Designing a minibinder against 6-carboxy-5,6,7,8-tetrahydropterin synthase

A phenylalanine on a loop offers a broad, nonpolar ring in a site otherwise rich in histidines and small polar residues. The site belongs to 6-carboxy-5,6,7,8-tetrahydropterin synthase from the Bacteroidota/Chlorobiota group, the target of a 93-residue minibinder. Every structure and outcome here comes from computation, and none from measurement at the bench.

Target sequence: MIFITRREHFSCSHKLENPDLNLNENKEIFGKCNNFHGHNYYLEVTLTGEVNPKSGYVMDLKKLKEIIHSEILNKIDHQYLNELEMFKGIIPTTENMAMVFWKILKEKIKGDGNPVKLFSIKLYETEKNYVEFRGE

Starting binder: GRRLRLLAERVRERVREIAAELGVEVEVDDIDLDGLDEGNVSVQLSPDPPTVFLSASRERRDGRPLVRFVLHVAVGDRVVRRSFELEEPDESQ

Structure prediction before any mutation:
């Protein structure tokens, strides 16, 4: 079983807030993250699939880079997440970001006549802290 | 290095100008670009609670090594973003 991974980085600002809760409840749940703040993120997109015998690739990693940039990074880098359409009605926690990115990318990942699928999204909020989502 | 410290000085000047235009207080002396070779860099430029966040990334335009900076400023319930670009000093010089 072959896995291929592309790692990217981006920076954005956000505020973690549940609009259905009052100020005190939000402060209790999110603490300092209930304030405006930002992060440097690392995004790892992992695919699995069969090697295409014509090219020797599962997927060309340059093409994977282009998909990640066009669908995610060009829209999110240097942005305030809470105002973005992709997070409408969604608290932009690292967990929810990973799930949103999965939904977007799953529809775009196609082989060139060979089986390819999205295996996992890893989203690092810091160098040491990450969330991994494998679908469902 | 020395080139990133020179870039940081220009960034501090530009951020002070933007902050003055927006009527916000910033602390620019702590701007440090030492992560820029490894990925994006970002820094909180205001005291707690934070209202000003700077993010930076390398990019190229017409073959020139540029760094894009975006200042994110919370004003009431809104976030205003102001961007600028500075040419990265050439390592070969």
């Amino acid at each position: 079983m072959i896995f291929i991974t592309r790692r990217e980085h981006f920076s954005c600002s956000h505020k973690l807030e549940n609009p259905d809760l009052n100020l005190n409840e939000n402060k209790e749940i999110f603490g300092k993250c209930n304030n405006f703040h930002g992060h440097n993120y690392y995004l790892e997109v992992t695919l699995t699939g069969e090697v295409n015998p014509k090219s020797g690739y599962v997927m060309d990693l340059k093409k994977l880079k282009e998909i990640i940039h066009s669908e995610i990074l060009n829209k999110i880098d240097h942005q305030y997440l809470n105002e973005l359409e992709m997070f409408k009605g969604i608290i932009p926690t690292t967990e929810n970001m990973a799930m949103v990115f999965w939904k977007i990318l799953k529809e775009k990942i196609k082989g060139d006549g060979n089986p390819v699928k999205l295996f996992s999204i890893k989203l690092y909020e810091t160098e040491k802290n990450y969330v991994e989502f494998r679908g469902e | 290095g020395r080139r990133l410290r020179l870039l940081a000085e220009r960034v501090r000047e530009r951020v002070r100008e933007i902050a003055a235009e927006l009527g916000v207080e910033v602390e620019v002396d702590d701007i440090d670009l030492d992560g820029l070779d490894e990925g994006n860099v970002s820094v909180q430029l205001s005291p707690d609670p934070p209202t000003v966040f700077l993010s930076a990334s390398r990019e190229r335009r017409d073959g020139r090594p540029l760094v894009r900076f975006v200042l994110h400023v919370a004003v009431g319930d809104r976030v205003v973003r102001r961007s600028f670009e500075l040419e990265e000093p050439d390592e070969s010089q």

That phenylalanine is the target's F36, and the binder's F53, H72, A74 and V79 gather around it. The binder's S55, S57, R68 and V70 meet the target's H78, while binder N40 hydrogen bonds to target H9, S11, N40 and D77. Both chains have an N40, so each is named with its owner. All swaps are in the binder, and each design is compared with the baseline, the best design so far, which begins as the starting binder.

What does P49S do in a binder loop? Predicted binding is weaker. Proline grazes the target's N35, whereas serine finds no lasting partner, and binder N40 loses its hydrogen bonds to target H9. Proline may help by stiffening the loop.

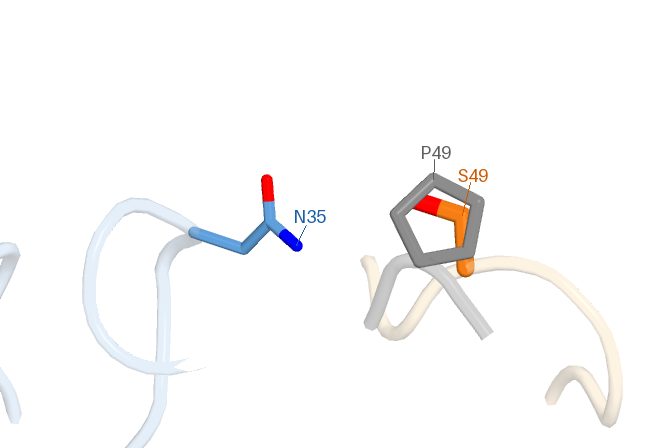
P49S near the target's N35, with the old side chain in gray, the new one in orange and target residues in blue. In every panel, a dashed line is a polar contact in that particular model; the discussion ignores those that don't recur across predictions.

How does S42P fare in the binder's second strand? It is expected to hurt. Serine hydrogen bonds to the target's N40, while proline only rests against that residue and H39. Proline also lacks a backbone NH, which generally makes it a poor fit for a strand.

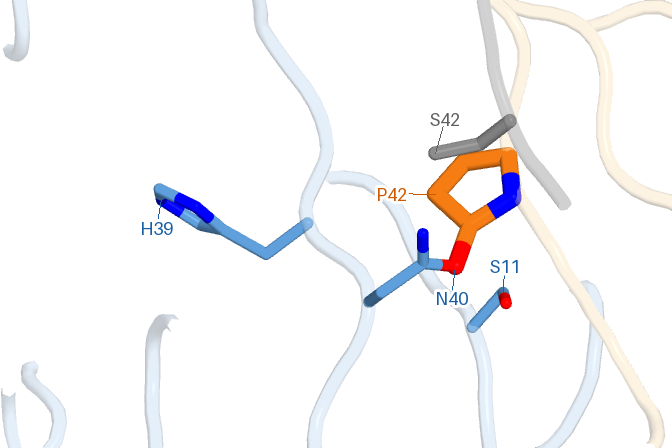
S42P beside the target's S11, H39 and N40.

What happens when E38Q, N40R and F53Q come together? Predicted binding is much weaker. Loop position 38 has little contact either way. Arginine at 40 makes a salt bridge with the target's D77 but gives up asparagine's backbone hydrogen bonds to target H9 and N40. Glutamine at 53 bonds to the backbone of target G38 and loses touch with S13. The blame cannot be pinned on any one swap.

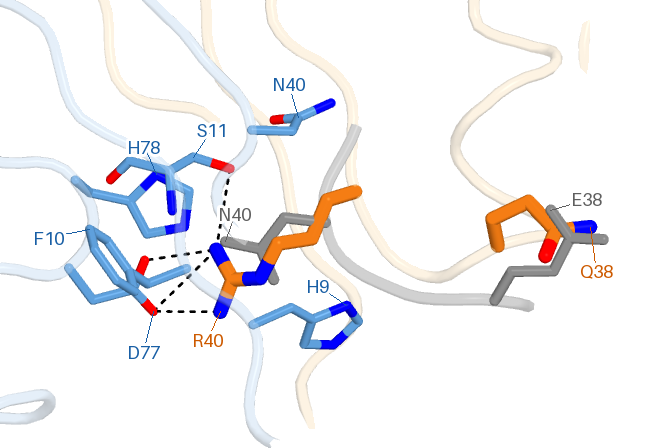
N40R and E38Q, with the target's H9, F10, S11, N40, D77 and H78.

What comes of putting a ring in the second strand with S42F? The swap is expected to hurt. Phenylalanine spreads over the target's C12, S13, G38 and H39, and a backbone bond to target N40 replaces serine's side-chain bond. Binder N40 meanwhile loses its hydrogen bonds to target H9, so the added bulk may disturb how the strand sits.

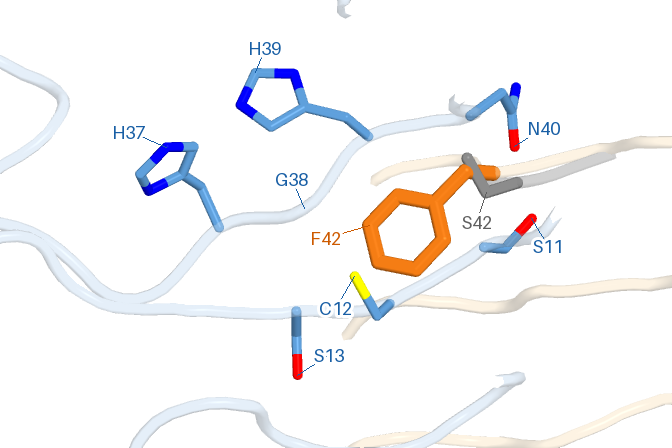
S42F among the target's C12, S13, G38, H39 and N40.

What does an extra hydroxyl do, with F53Y in the third strand? It makes predicted binding weaker. Tyrosine stays against the target's F36 and G38 and bonds to the backbone of H39, but leaves S13. The new bond apparently does not make up for the altered fit.

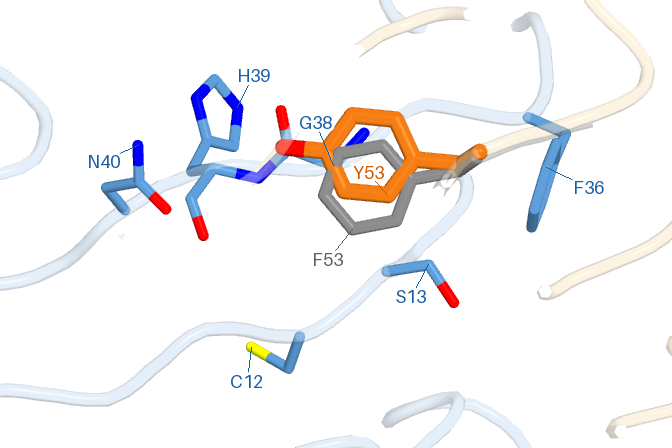
F53Y with the target's S13, F36, G38 and H39.

How does A56E, on the same strand, turn out? It is expected to hurt badly. Alanine and glutamate both only skim the target's H78, so direct contacts explain little. Binder N40 loses its backbone bond to target H9 and its bond to S11, which suggests an indirect effect.

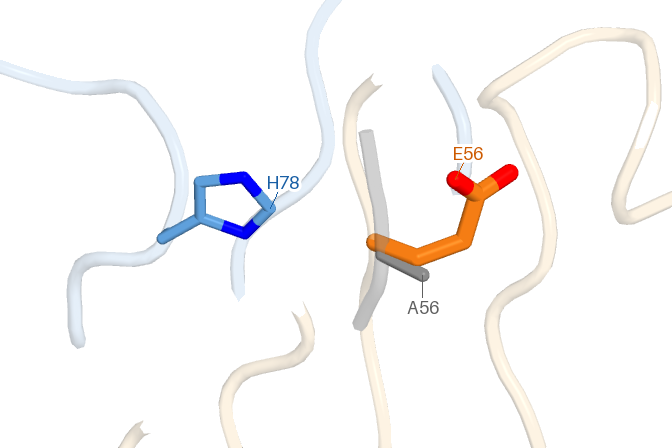
A56E near the target's H78.

Where does S42N lead? Predicted binding is far weaker. Asparagine keeps a hydrogen bond to the target's N40 and adds one to the backbone of H39, but binder N40 loses bonds to target H9 and D77. As with proline and phenylalanine, a residue larger than serine seems to unsettle its neighbor.

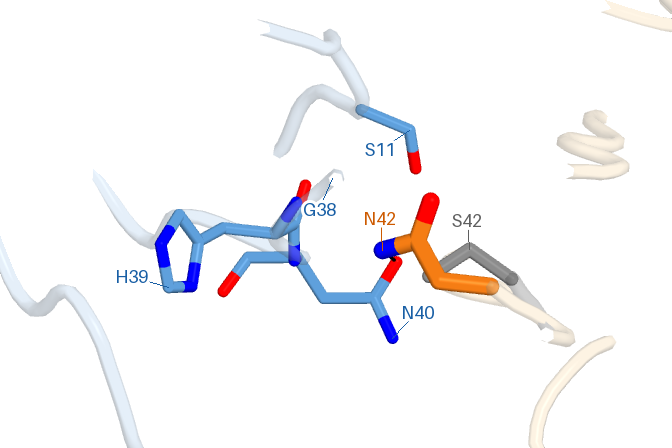
S42N beside the target's S11, G38, H39 and N40.

What about N40M, also in the second strand? Predicted binding is about the same, and the baseline stays. Methionine trades asparagine's hydrogen bonds for packing against the target's H9, F10, N40 and Y42, while binder E38 gains a bond to that Y42. Packing can apparently stand in for polar contacts here.

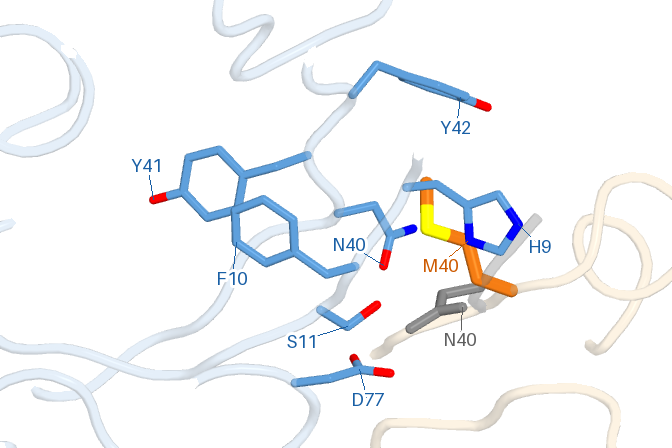
N40M with the target's H9, F10, S11, N40, Y42 and D77.

What is the effect of V79M in the fifth strand? Predicted binding becomes much weaker. Methionine lies against the target's F36 and Y80 just as valine does, but binder H72 loses its packing with target S13. A longer, more flexible chain may crowd this corner.

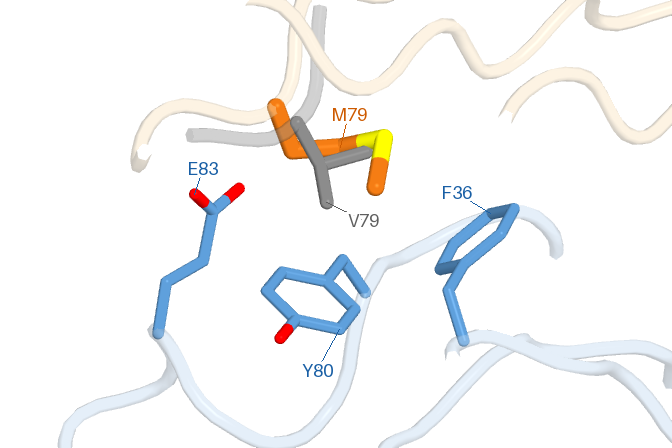
V79M with the target's F36, Y80 and E83.

And V79I, which adds a single carbon? It is expected to hurt, though less than methionine. Isoleucine keeps valine's partners, the target's F36 and Y80, while binder R81 no longer rests against target Q79. Both results suggest a space sized for valine.

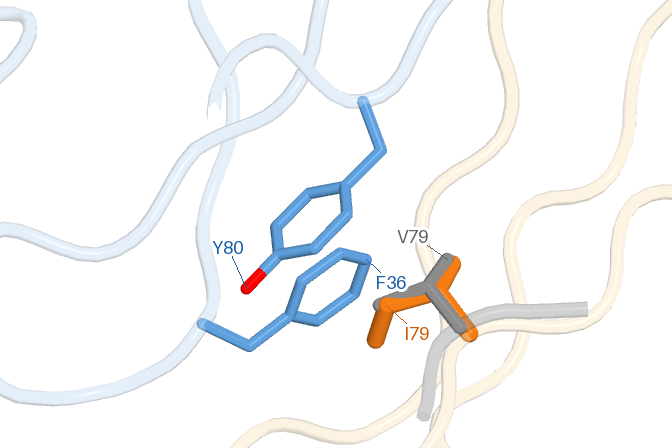
V79I against the target's F36 and Y80.

How does the interface respond to F53V? Predicted binding is weaker. Valine touches the target's F36 and H37 but no longer reaches S13 or G38, and binder H72 loses its bond to the backbone of target H78. The short side chain probably leaves too much surface uncovered.

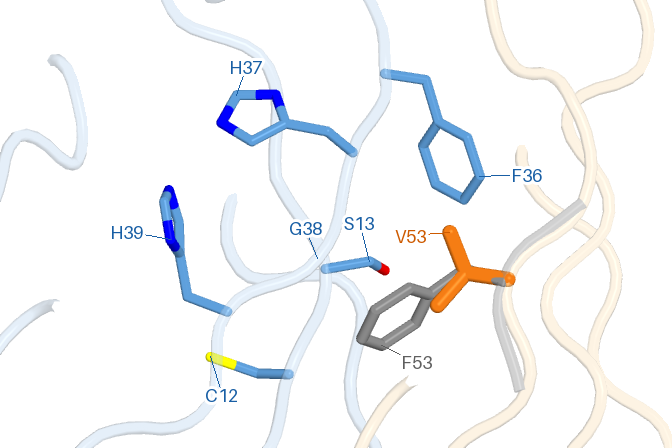
F53V with the target's S13, F36, H37 and G38.

What does Q44R bring to the second strand? Predicted binding is stronger, and this design becomes the baseline. Neither glutamine nor arginine holds a contact with the target, so the effect looks indirect. Binder E38 and G39 gain backbone bonds to target H9 and S11 respectively, and E38 meets target Y42, while binder N40 gives up its bonds to H9.

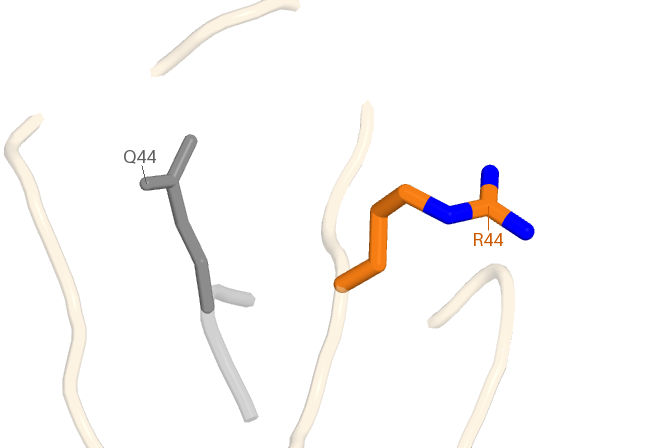
Q44R, with the old binder laid onto the new pose and no target residue near enough to draw.

How do D30A, G35F and R68K act as a group? They are expected to help, and all three join Q44R in the baseline. Positions 30 and 35, in the first strand, stay clear of the target, and position 68, in the fourth, only brushes target H78 with either side chain. Binder L36 now lies against target H9 and Y42, and binder E38 forms a salt bridge with target R6, as the backbone bonds just gained disappear. Alanine and phenylalanine generally suit strands better than aspartate and glycine, but no swap can be credited alone.

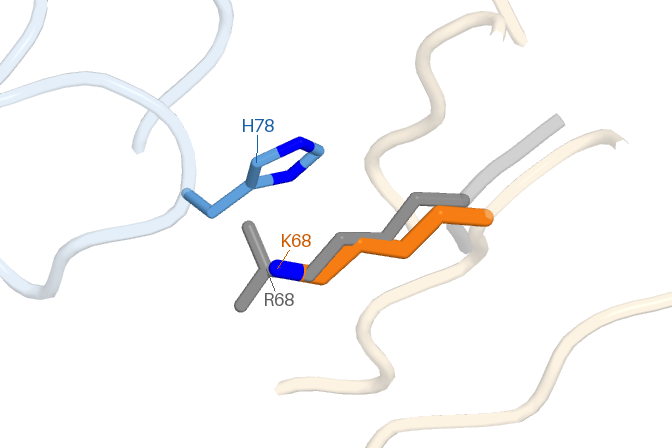
R68K near the target's H78.

What follows from S55L, S57Q and V70S, in the third and fourth strands? Predicted binding is far weaker, and the binder shifts on the target. Both serines lose their hydrogen bonds to the target's H78, with leucine lying against S11 and C12 and glutamine bonding to S11. The new serine at 70 does bond to H78, where valine only packed, but binder L36 and E38 lose their hold on target H9, Y42 and R6. Small residues may suit 55 and 57, though the swaps are not separated.

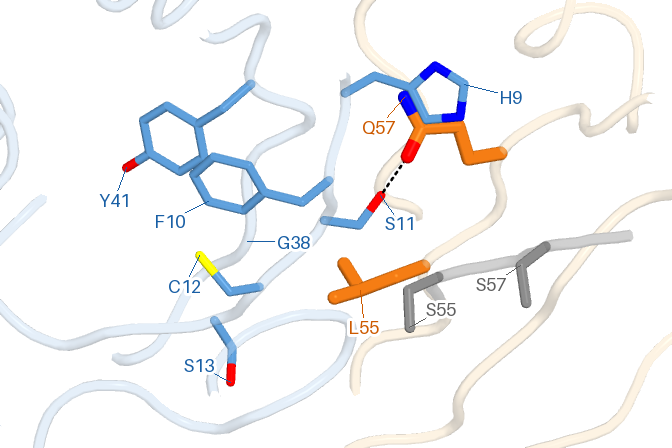
S55L and S57Q, with the target's H9, F10, S11 and C12.

How does V41N play out in the second strand? It is expected to hurt considerably. Valine lightly touches the target's H9 and S11, while asparagine makes a backbone bond to target N40. Again binder L36 leaves target H9 and Y42, and binder E38 loses its bridge to R6. Valine's preference for strands may help keep this edge in place.

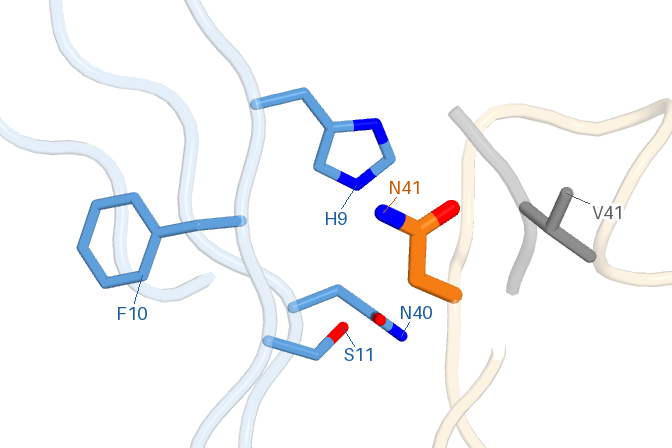
V41N, with the old binder laid onto the new pose, beside the target's H9, F10, S11 and N40.

What difference does the loop swap T51N make? Predicted binding is stronger, and N51 is carried into the baseline. Threonine and asparagine both just graze the target's F36, and binder S55 loses its packing with target S11. These contacts do not explain the gain, though asparagine often suits turns.

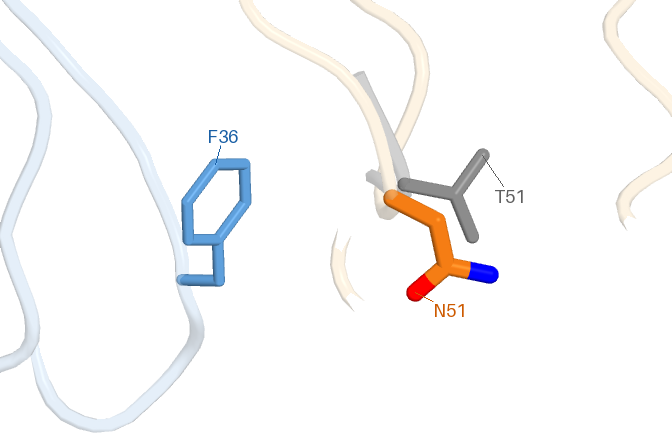
T51N near the target's F36.

What do L36F, A56K and H72S do in combination? Together they leave predicted binding much weaker. Phenylalanine at 36 loses leucine's contact with the target's H9, and lysine at 56, like alanine, scarcely meets target H78. In the fourth strand, H72 lies against target C12, S13, F36, H78 and Q79 and bonds to S13 and the H78 backbone, whereas serine only brushes F36 and H78. Binder E38 also loses its bridges to target R6 and K65. Removing the histidine is a plausible cause, but it is not tested alone.

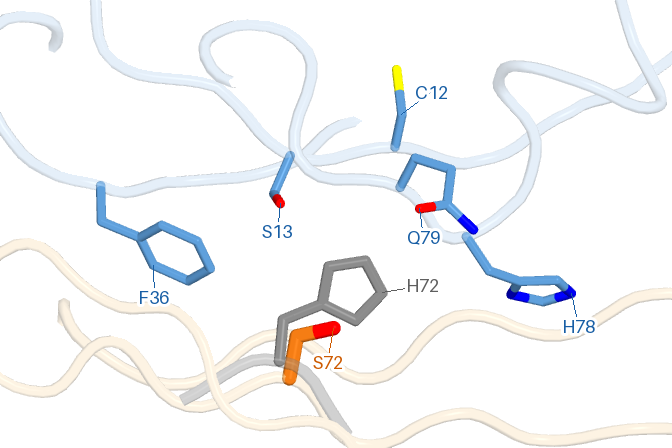
H72S among the target's C12, S13, F36, H78 and Q79.

What is the result of F53L? The swap is expected to hurt a great deal. In this baseline, phenylalanine covers the target's S11, C12, S13, F36, G38 and H39. Leucine misses S11 and H39, and binder S42 loses its contacts with target H9 and N40. A nonpolar side chain without the flat ring seems insufficient.

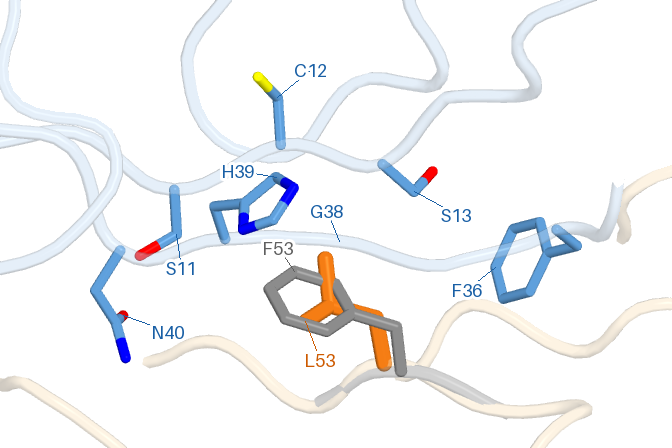
F53L with the target's S11, C12, S13, F36, G38 and H39.

How does F53H compare? Predicted binding is weaker, by less than with leucine. Histidine covers much the same surface and hydrogen bonds to the target's S11 and the C12 backbone, but binder S42 trades its bond to target H9 for one to N40, and binder H72 loses packing with target S13. Taken with tyrosine, valine and leucine, this suggests that the patch prefers a ring that is also nonpolar.

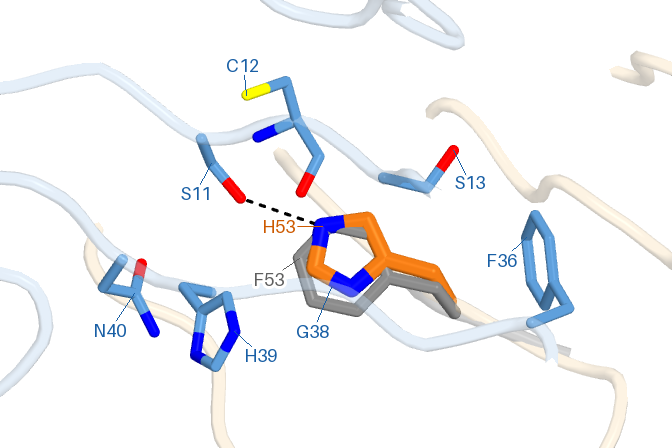
F53H with the target's S11, C12, S13, F36, G38 and H39.

The best design overall carries D30A, G35F, Q44R, T51N and R68K. Its predicted binding is far stronger than the starting binder's, and its interface is modelled with confidence.

Final binder: GRRLRLLAERVRERVREIAAELGVEVEVDAIDLDFLDEGNVSVRLSPDPPNVFLSASRERRDGRPLVKFVLHVAVGDRVVRRSFELEEPDESQ

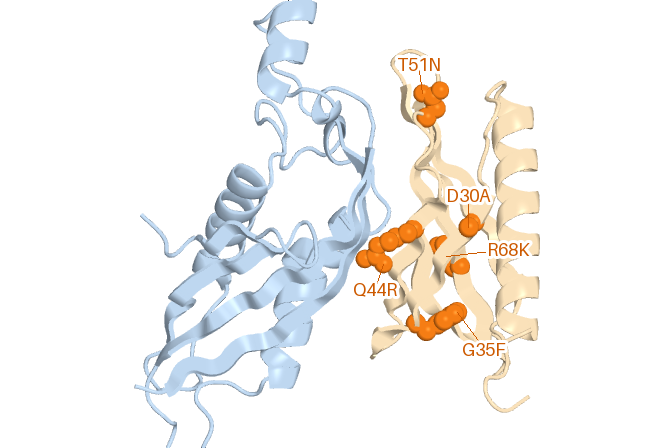
The final complex, with the target in pale blue, the binder in pale orange and side chains that differ from the start as orange spheres.

For this target, the predictions favor phenylalanine at binder position 53, covering the target's S11 to S13, F36, G38 and H39, and a compact valine at 79 against target F36 and Y80. They favor a small serine at 42, beside target H9 and N40, and valine at 41, while position 40 accepts asparagine or methionine. With less direct evidence, they support keeping binder H72 between target S13 and H78, binder S55 and V70 against that H78, and binder L36 against target H9. Binder E38 supplies salt bridges to target R6 and K65, despite the nearby like charge of E8, and binder R81 supplies one to target E83.

The predictions argue against more bulk at binder positions 42 and 79, glutamate at 56, serine in place of P49, and trading the F53 ring for extra hydrogen bonds. The swaps they reward all lie at the rim of the interface or away from it, and leave the residues around the target's F36 and H78 largely intact.